# Designing a minibinder for an Exiguobacterium monooxygenase

This site on the antibiotic biosynthesis monooxygenase from Exiguobacterium poses a mixed chemical problem. Aromatic and aliphatic side chains lie among polar and charged ones, across helix and strand. A binder has to cover the oily surface without leaving polar groups buried and unpaired.

Target sequence: MIQLIARIKAHPGQAEQLAHVIEGVILPSRAESGCLTYQAHRAKNDTHVFYFYEQWRDQKAFDDHVASAHYQTYRTDSANLVSDRSLTFLQDVSK

Starting 90-residue minibinder: MARRHLSRRQERRFRRAVRKVIRLLKRYRRTATPPQRVYIDKGIRTGRRMLREGDAEELKDELRENIFLAFGGDPEAYLELADAMAEMDD

Modelled complex:
């Protein structure tokens, strides 16, 4: 299982457009057969910060998501809206 | 840091795959944007560390993160690097 959290920050003045672009990628991503979890949230105390929490069946499923048309459209549409992007792969603390 | 114990043959394949990833990162660096180069350079450093320290999941995750951050918007580059990463586990 591949599990990750991504943090995306909009440029000043671009938060609402970025929110719109992010909204468009959610349902197509959840529809992928390799998707176990796909959630997008906005930080309560910073309107420009968004978080993705994702779980994919395996590395192949995650690679297929990255190569997908809906993910690539999201990257194209968000390219000029994002000032900062980070990602962390996660593992179970007690395993 | 937890490391996978490898046979001599597995270790040769692992090192070959790591060198291939480093070579690909250096190639992509030539035409990369400044933001991409930040993550490419981190990936190259991680790959060099893997050659010294061996097959550790923490280092592979770090390399995957940097490949994704550099190339997650370029499906051809991403898949080529992801395939090279997968060879490390052969």
């Amino acid at each position: 299982m591949i599990q990750l959290i991504a943090r995306i920050k909009a440029h000043p003045g671009q938060a609402e457009q970025l929110a719109h672009v992010i909204e468009g990628v959610i349902l197509p991503s959840r529809a992928e057969s390799g998707c176990l979890t796909y959630q997008a949230h906005r930080a309560k105390n910073d309107t420009h910060v968004f978080y993705f929490y994702e779980q994919w069946r395996d590395q192949k499923a995650f690679d297929d998501h990255v190569a997908s048309a809906h993910y690539q459209t999201y990257r194209t549409d968000s390219a000029n809206l994002v000032s900062d992007r980070s990602l962390t792969f996660l593992q179970d603390v007690s395993k | 840091m937890a490391r996978r114990h490898l046979s001599r043959r597995q270790e040769r394949r692992f090192r070959r795959a790591v060198r291939k990833v480093i070579r690909l990162l250096k190639r992509y660096r030539r035409t990369a944007t400044p933001p991409q180069r930040v993550y490419i350079d981190k990936g190259i450093r991680t790959g060099r560390r893997m050659l010294r320290e061996g097959d550790a999941e923490e280092l592979k995750d770090e390399l995957r993160e940097n490949i994704f951050l550099a190339f997650g918007g370029d499906p051809e580059a991403y898949l080529e690097l992801a395939d090279a990463m997968a060879e490390m586990d052969d």

All structures and outcomes here are computed, not measured, and may be mistaken. Each design is built from and compared with the reference, the best design so far. Residues belong to the binder unless marked as the target's.

## Helices 3 and 4 and their connecting loop

Problem 1. In helix 4, Tyr78 hydrogen-bonds to target Asp63 and rests on target Val66, while Leu79 meets target Ala67. Is binding up, down or flat after p.Tyr78Arg + p.Leu79Arg?

Solution. Far down, by prediction. No reliable binding arrangement emerges, perhaps because charged arginines are poor cover for nonpolar side chains. The starting design remains the reference.

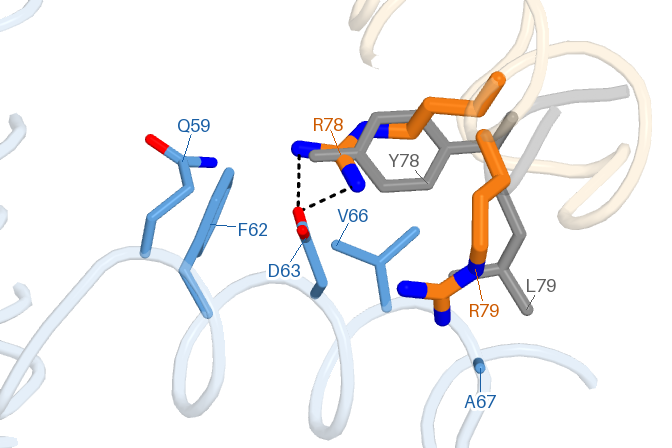
The changes p.Tyr78Arg + p.Leu79Arg, with old side chains gray, new ones orange, and target residues, including Asp63, Val66 and Ala67, blue. Only one of the repeated predictions is pictured each time, with dashes for its possible hydrogen bonds; the discussion ignores those that don't recur across predictions.

Problem 2. Arg64 in helix 3 lies against target Phe89, the loop's Gly72 makes a backbone hydrogen bond to target Gln72, and Leu79 touches target Ala67. Would you expect p.Arg64Val + p.Gly72Pro + p.Leu79Glu to destabilise the complex?

Solution. Yes, severe destabilisation is predicted, and the binder's placement becomes uncertain. Proline may distort the loop, though either accompanying change could also contribute.

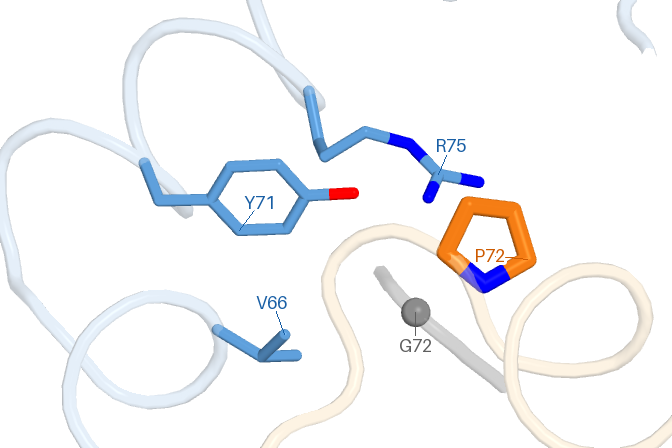
The change p.Gly72Pro, overlaid on the reference pose, near target Val66, Tyr71 and Arg75.

Problem 3. In helix 3, Asp61 grazes target Phe89 and Leu69 leans on target Arg85. What does p.Asp61Asn + p.Leu69Pro do to binding?

Solution. It greatly weakens predicted binding, leaving no dependable pose. Proline is the likelier culprit, since it cannot donate the backbone hydrogen bond that a helix uses.

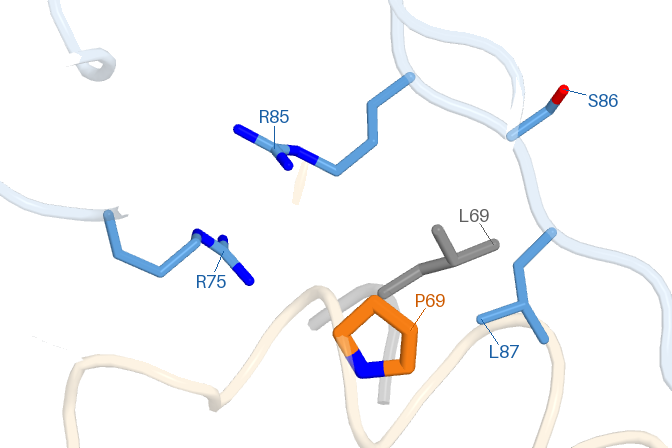
The change p.Leu69Pro, overlaid on the reference pose, near target Arg85, Ser86 and Leu87.

Problem 4. Arg64 contacts target Phe89, and Gly72 bonds to target Gln72. Does the p.Arg64Phe + p.Gly72Asn design lose affinity?

Solution. Yes, predicted affinity falls sharply, and no convincing complex forms. The loop may need glycine's flexibility, or position 64 may not suit a rigid ring.

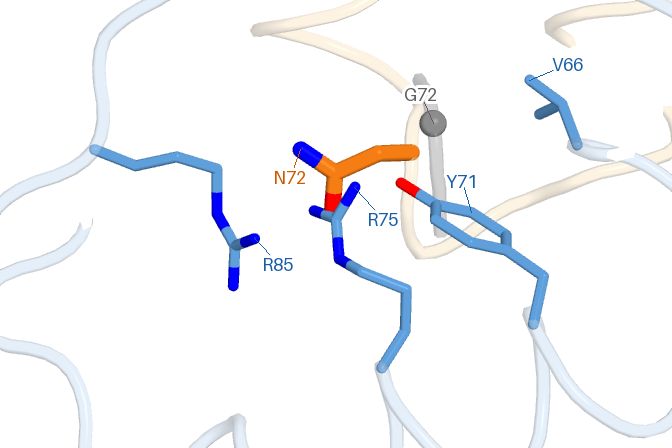
The change p.Gly72Asn, overlaid on the reference pose, near target Tyr71, Arg75 and Arg85.

Problem 5. The loop's Asp74 brushes target Gln72, and Leu79 covers target Ala67. Is p.Asp74Pro + p.Leu79Phe deleterious to binding?

Solution. Yes, it is predicted to be highly deleterious. The binder cannot be placed reliably; a stiffened loop or a ring crowding target Ala67 could be responsible.

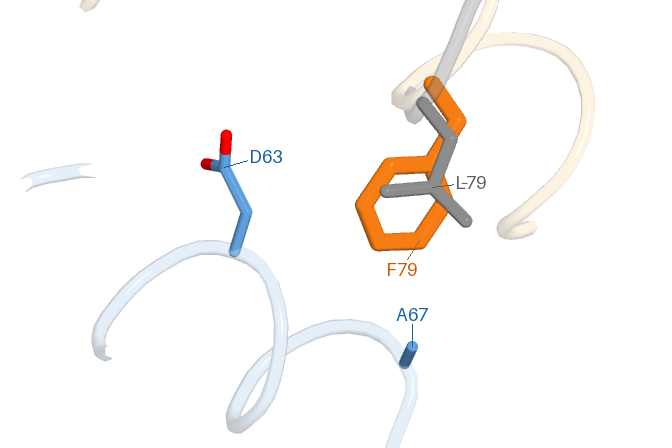
The change p.Leu79Phe beside target Asp63 and Ala67.

## The hydrophobic centre and its surroundings

Problem 6. Phe68 in helix 3 sits among target Phe62, Val66, Tyr71 and Leu87. Is binding up, down or flat after p.Phe68Met?

Solution. Predicted binding is up, and this design becomes the reference. Met68 keeps the same partners, while Glu65 gains contact with target Thr88. Methionine's flexible, nonpolar chain may adapt well to this patch.

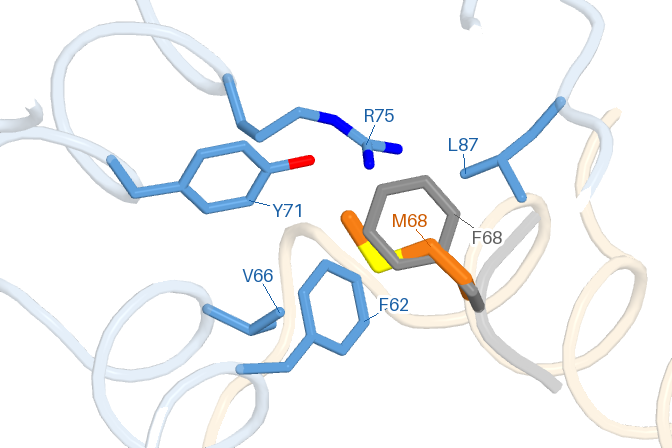
The change p.Phe68Met among target Phe62, Val66, Tyr71 and Leu87.

Problem 7. Glu62 in helix 3 has no lasting target contact, and Ala82 in helix 4 only just reaches target Asp63. Would you expect p.Glu62Arg + p.Ala82Met to destabilise the complex?

Solution. No, modelled stability stays about the same. Met82 reaches target Gln59 and Asp63, while Arg62 finds no steady partner. Covering polar residues with methionine may earn little. Neither change is kept.

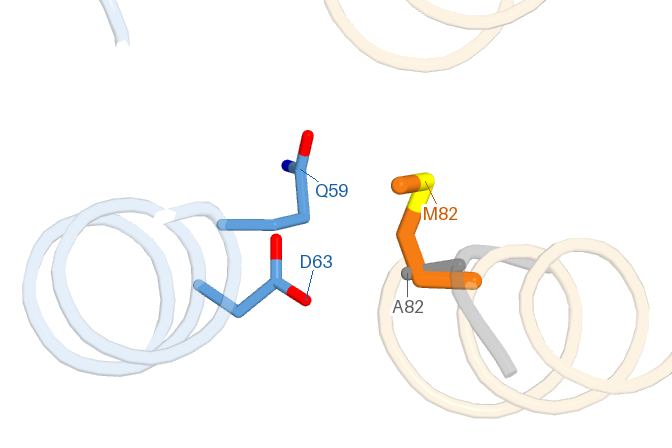
The change p.Ala82Met beside target Gln59 and Asp63.

Problem 8. Val21 and Lys26 in helix 1 lack steady target contacts, while Met68 touches target Phe62, Val66, Tyr71 and Leu87. What does p.Val21Leu + p.Lys26Glu + p.Met68Phe do to binding?

Solution. It strengthens predicted binding, and all three changes enter the reference. Phe68 occupies the same patch, Ala82 settles against target Asp63, and Leu69 loses contact with target Leu87. These shifts do not clearly explain the gain. Since methionine beats phenylalanine in design 6, the helix 1 changes may help indirectly, from outside the interface.

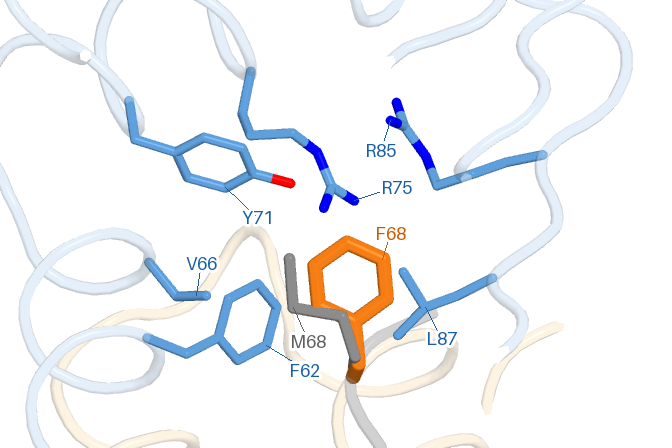
The change p.Met68Phe among target Phe62, Val66, Tyr71 and Leu87.

Problem 9. Tyr78 lies against target Asp63 and Val66, hydrogen-bonding to the aspartate. Does the p.Tyr78Met design lose affinity?

Solution. Yes, a large loss is predicted, with no trustworthy pose. This lone change isolates Tyr78. Nonpolar bulk apparently cannot replace a ring that also presents a hydroxyl to the target's carboxylate.

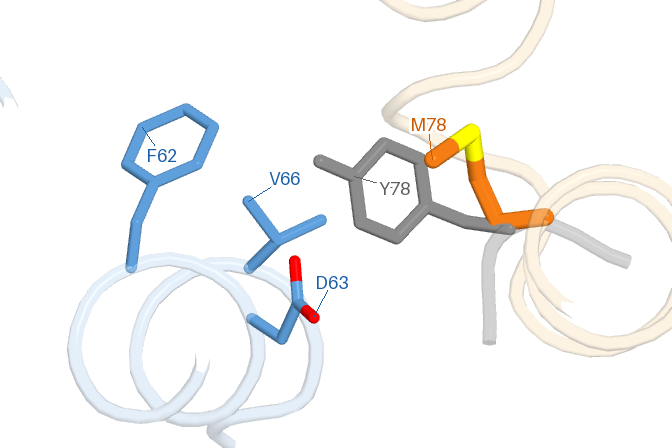
The change p.Tyr78Met near target Phe62, Asp63 and Val66.

Problem 10. Asp61 now rests on target Phe89, and Phe68 fills the hydrophobic patch. Is p.Asp61Pro + p.Phe68Leu deleterious to binding?

Solution. Yes, strongly so in the prediction, which yields no well-defined complex. Proline may disturb helix 3, and leucine may be too short to span the patch.

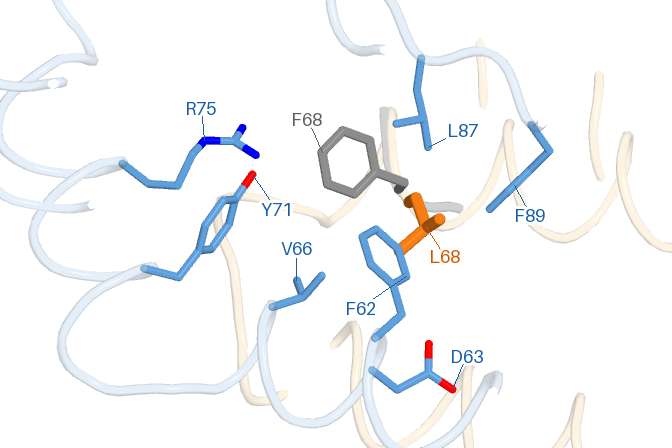
The change p.Phe68Leu, overlaid on the reference pose, among target Phe62, Val66, Tyr71 and Leu87.

## Helix 4 and its neighbours

Problem 11. Early in helix 4, Pro75 touches target Ala67 and Gln72, while Glu76 has no regular target partner. Is binding up, down or flat after p.Pro75Ala + p.Glu76Ala?

Solution. Up, by prediction, and both alanines join the reference. Ala75 keeps proline's partners and Ala76 gains none, so contacts do not explain the improvement. A freer backbone or the removal of a charge might help.

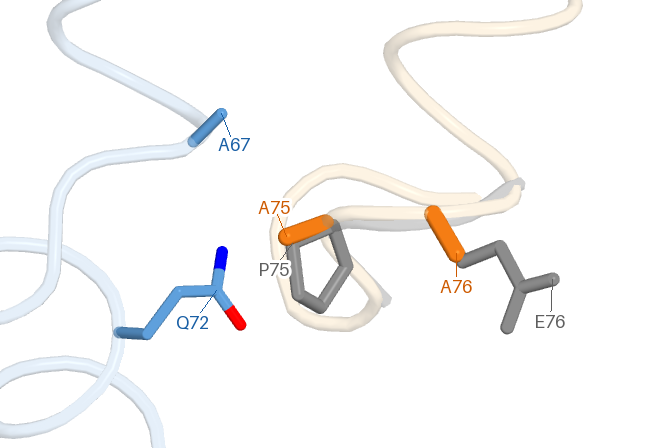
The changes p.Pro75Ala + p.Glu76Ala with target Ala67 and Gln72.

Problem 12. Arg64 now hydrogen-bonds to target Gln59 besides touching target Phe89. Leu69 meets target Arg85 and Ser86, and Ala82 meets target Asp63. Would you expect p.Arg64Ile + p.Leu69Pro + p.Ala82Gly to destabilise the complex?

Solution. Yes, the modelled complex is far less stable, and its geometry is uncertain. Isoleucine cannot supply arginine's hydrogen bond, and proline and glycine both tend to weaken helices, so all three may contribute.

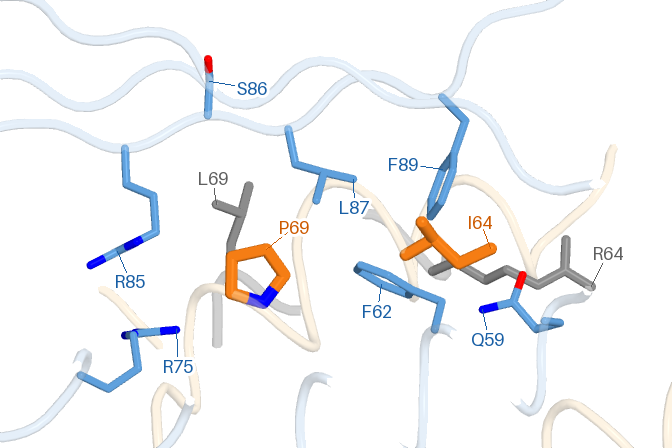
The changes p.Arg64Ile + p.Leu69Pro, overlaid on the reference pose, near target Gln59, Arg85, Ser86 and Phe89.

Problem 13. Tyr78 still bonds to target Asp63 and covers target Val66. What does p.Tyr78Arg alone do to binding?

Solution. It weakens predicted binding drastically, and no credible pose remains. Arginine could in principle pair with aspartate, but opposite charge seems a poor substitute for tyrosine's shape and hydroxyl.

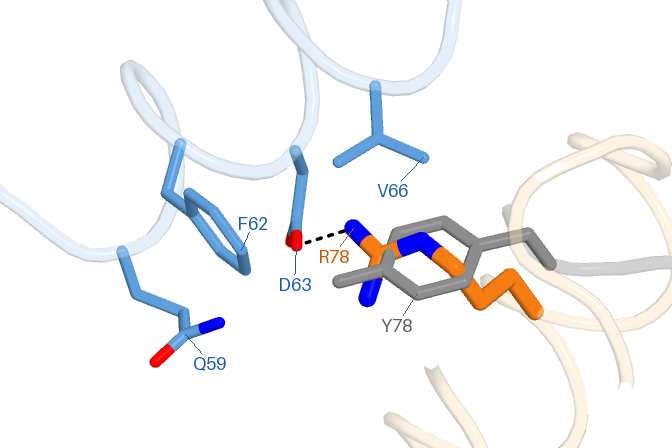
The change p.Tyr78Arg near target Gln59, Phe62, Asp63 and Val66.

Problem 14. Ala75 touches target Ala67 and Gln72, and Ala82 touches target Asp63. Does the p.Ala75Gly + p.Ala82Met design lose affinity?

Solution. Yes, predicted affinity drops. Gly75 trades its packing for a backbone hydrogen bond to target Gln72, Met82 additionally reaches target Gln59, and Glu65 loses contact with target Leu87. The lost packing may outweigh the additions.

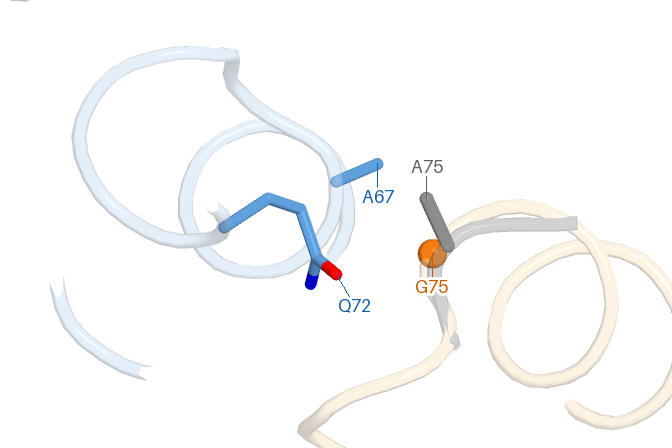
The change p.Ala75Gly beside target Ala67 and Gln72.

## Helix 2 and the main binding face

Problem 15. Tyr39 in helix 2 skims target Arg85, Asp61 meets target Phe89, and Phe68 occupies the hydrophobic patch. Is p.Tyr39Gln + p.Asp61Ala + p.Phe68Tyr deleterious to binding?

Solution. Yes, it is predicted to be very harmful, with the binder's position unresolved. Burying a hydroxyl at position 68 may be costly, although that change is not isolated here.

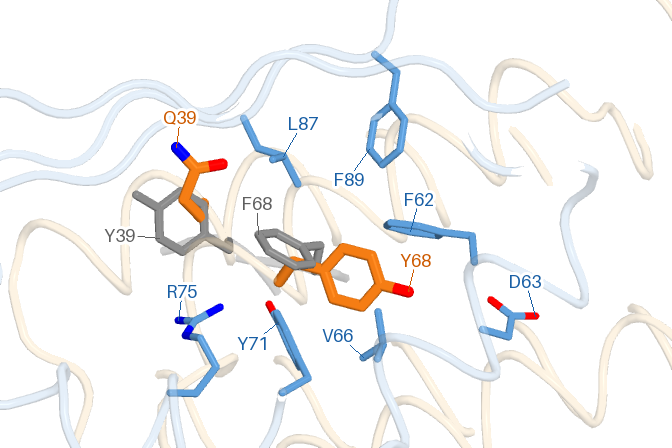
The changes p.Phe68Tyr + p.Tyr39Gln with target Phe62, Val66, Tyr71 and Leu87.

Problem 16. Asp41 in helix 2 makes no persistent target contact, while Arg64 bonds to target Gln59 and lies on target Phe89. Is binding up, down or flat after p.Asp41Asn + p.Arg64Tyr?

Solution. Computed binding is far down. Tyr64 touches the same residues but lacks the hydrogen bond. Losing that bond or arginine's charge is a plausible cause, though Asn41, still off the interface, could act indirectly.

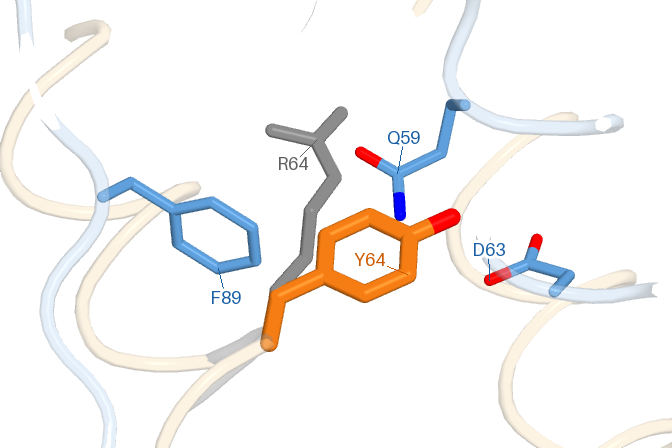
The change p.Arg64Tyr near target Gln59, Asp63 and Phe89.

Problem 17. Arg49 in helix 2 and Asn66 in helix 3 have no steady target partners, while Ala75 meets target Ala67 and Gln72. Would you expect p.Arg49Glu + p.Asn66Ala + p.Ala75Gly to destabilise the complex?

Solution. No, predicted stability is roughly unchanged, and the reference stands. Gly75 again makes a backbone hydrogen bond to target Gln72, while Glu49 and Ala66 stay unengaged. Glycine's effect seems to depend on accompanying changes, so it cannot take sole blame for design 14.

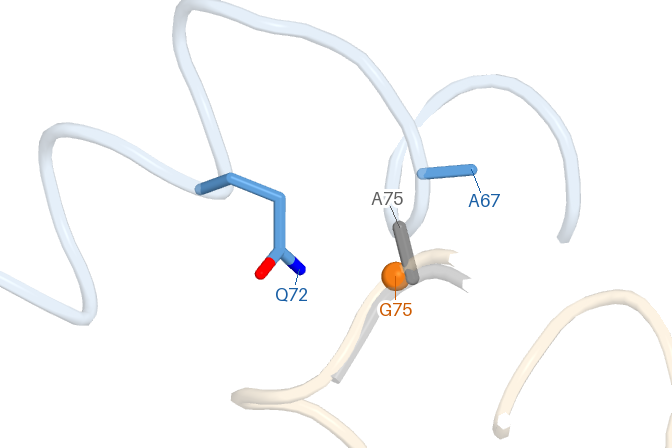
The change p.Ala75Gly with target Ala67 and Gln72.

Problem 18. Arg64 engages target Gln59 and Phe89, Ala75 meets target Ala67 and Gln72, and Tyr78 engages target Asp63 and Val66. What does p.Arg64Lys + p.Ala75Ile + p.Tyr78Phe do to binding?

Solution. It severely weakens predicted binding, leaving no reliable arrangement. Phenylalanine lacks tyrosine's hydroxyl, lysine has less reach than arginine, and isoleucine may crowd its neighbours. Any of these could matter.

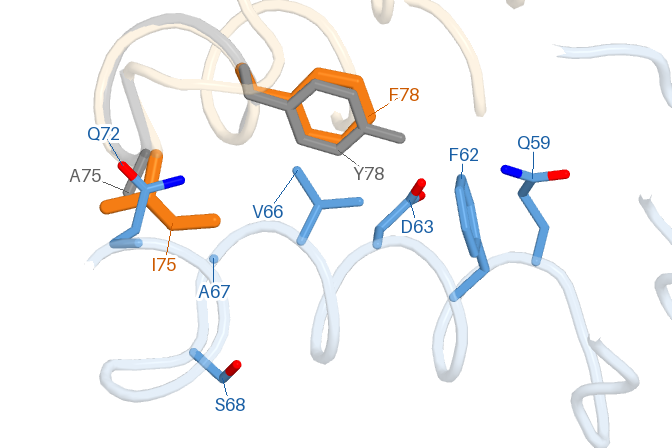
The changes p.Tyr78Phe + p.Ala75Ile, overlaid on the reference pose, near target Asp63, Val66, Ala67 and Gln72.

## The whole interface

Design 11 is the overall best, with far better predicted binding than the start. It carries p.Val21Leu + p.Lys26Glu + p.Pro75Ala + p.Glu76Ala, with position 68 back at phenylalanine.

Final sequence: MARRHLSRRQERRFRRAVRKLIRLLERYRRTATPPQRVYIDKGIRTGRRMLREGDAEELKDELRENIFLAFGGDAAAYLELADAMAEMDD

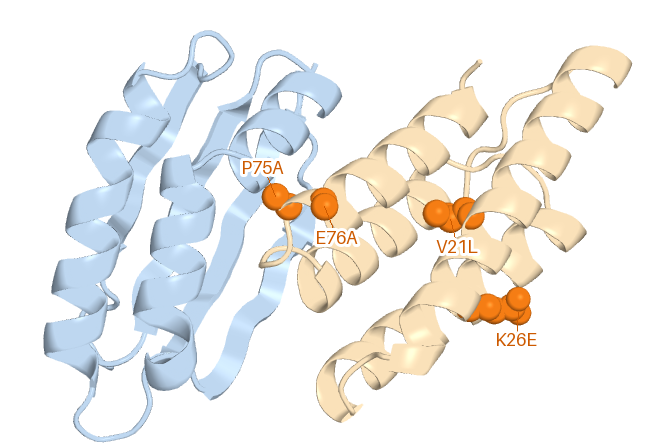
The final complex, with the target pale blue, the binder pale orange, and side chains that differ from the start as orange spheres.

The predictions favor phenylalanine or methionine at position 68, covering target Phe62, Val66, Tyr71 and Leu87. Beside this patch they favor side chains that both pack and hydrogen-bond. Tyr78, against target Asp63 and Val66, has the clearest support. Arg64, against target Gln59 and Phe89, also appears important, though it is never changed alone.

Asp61, Glu65 and Leu69 line the target's strand, with Glu65 hydrogen-bonding to the backbone of target Phe89. Along the target's helical surface, the favored arrangement has a flexible Gly72, small alanines at 75 and 82, and a nonpolar Leu79.

The predictions argue against replacing Tyr78. From combined changes, they also disfavor replacing Arg64 or Gly72, putting proline in helix 3 or the following loop, using leucine or tyrosine at 68, and placing charged or aromatic side chains at 79.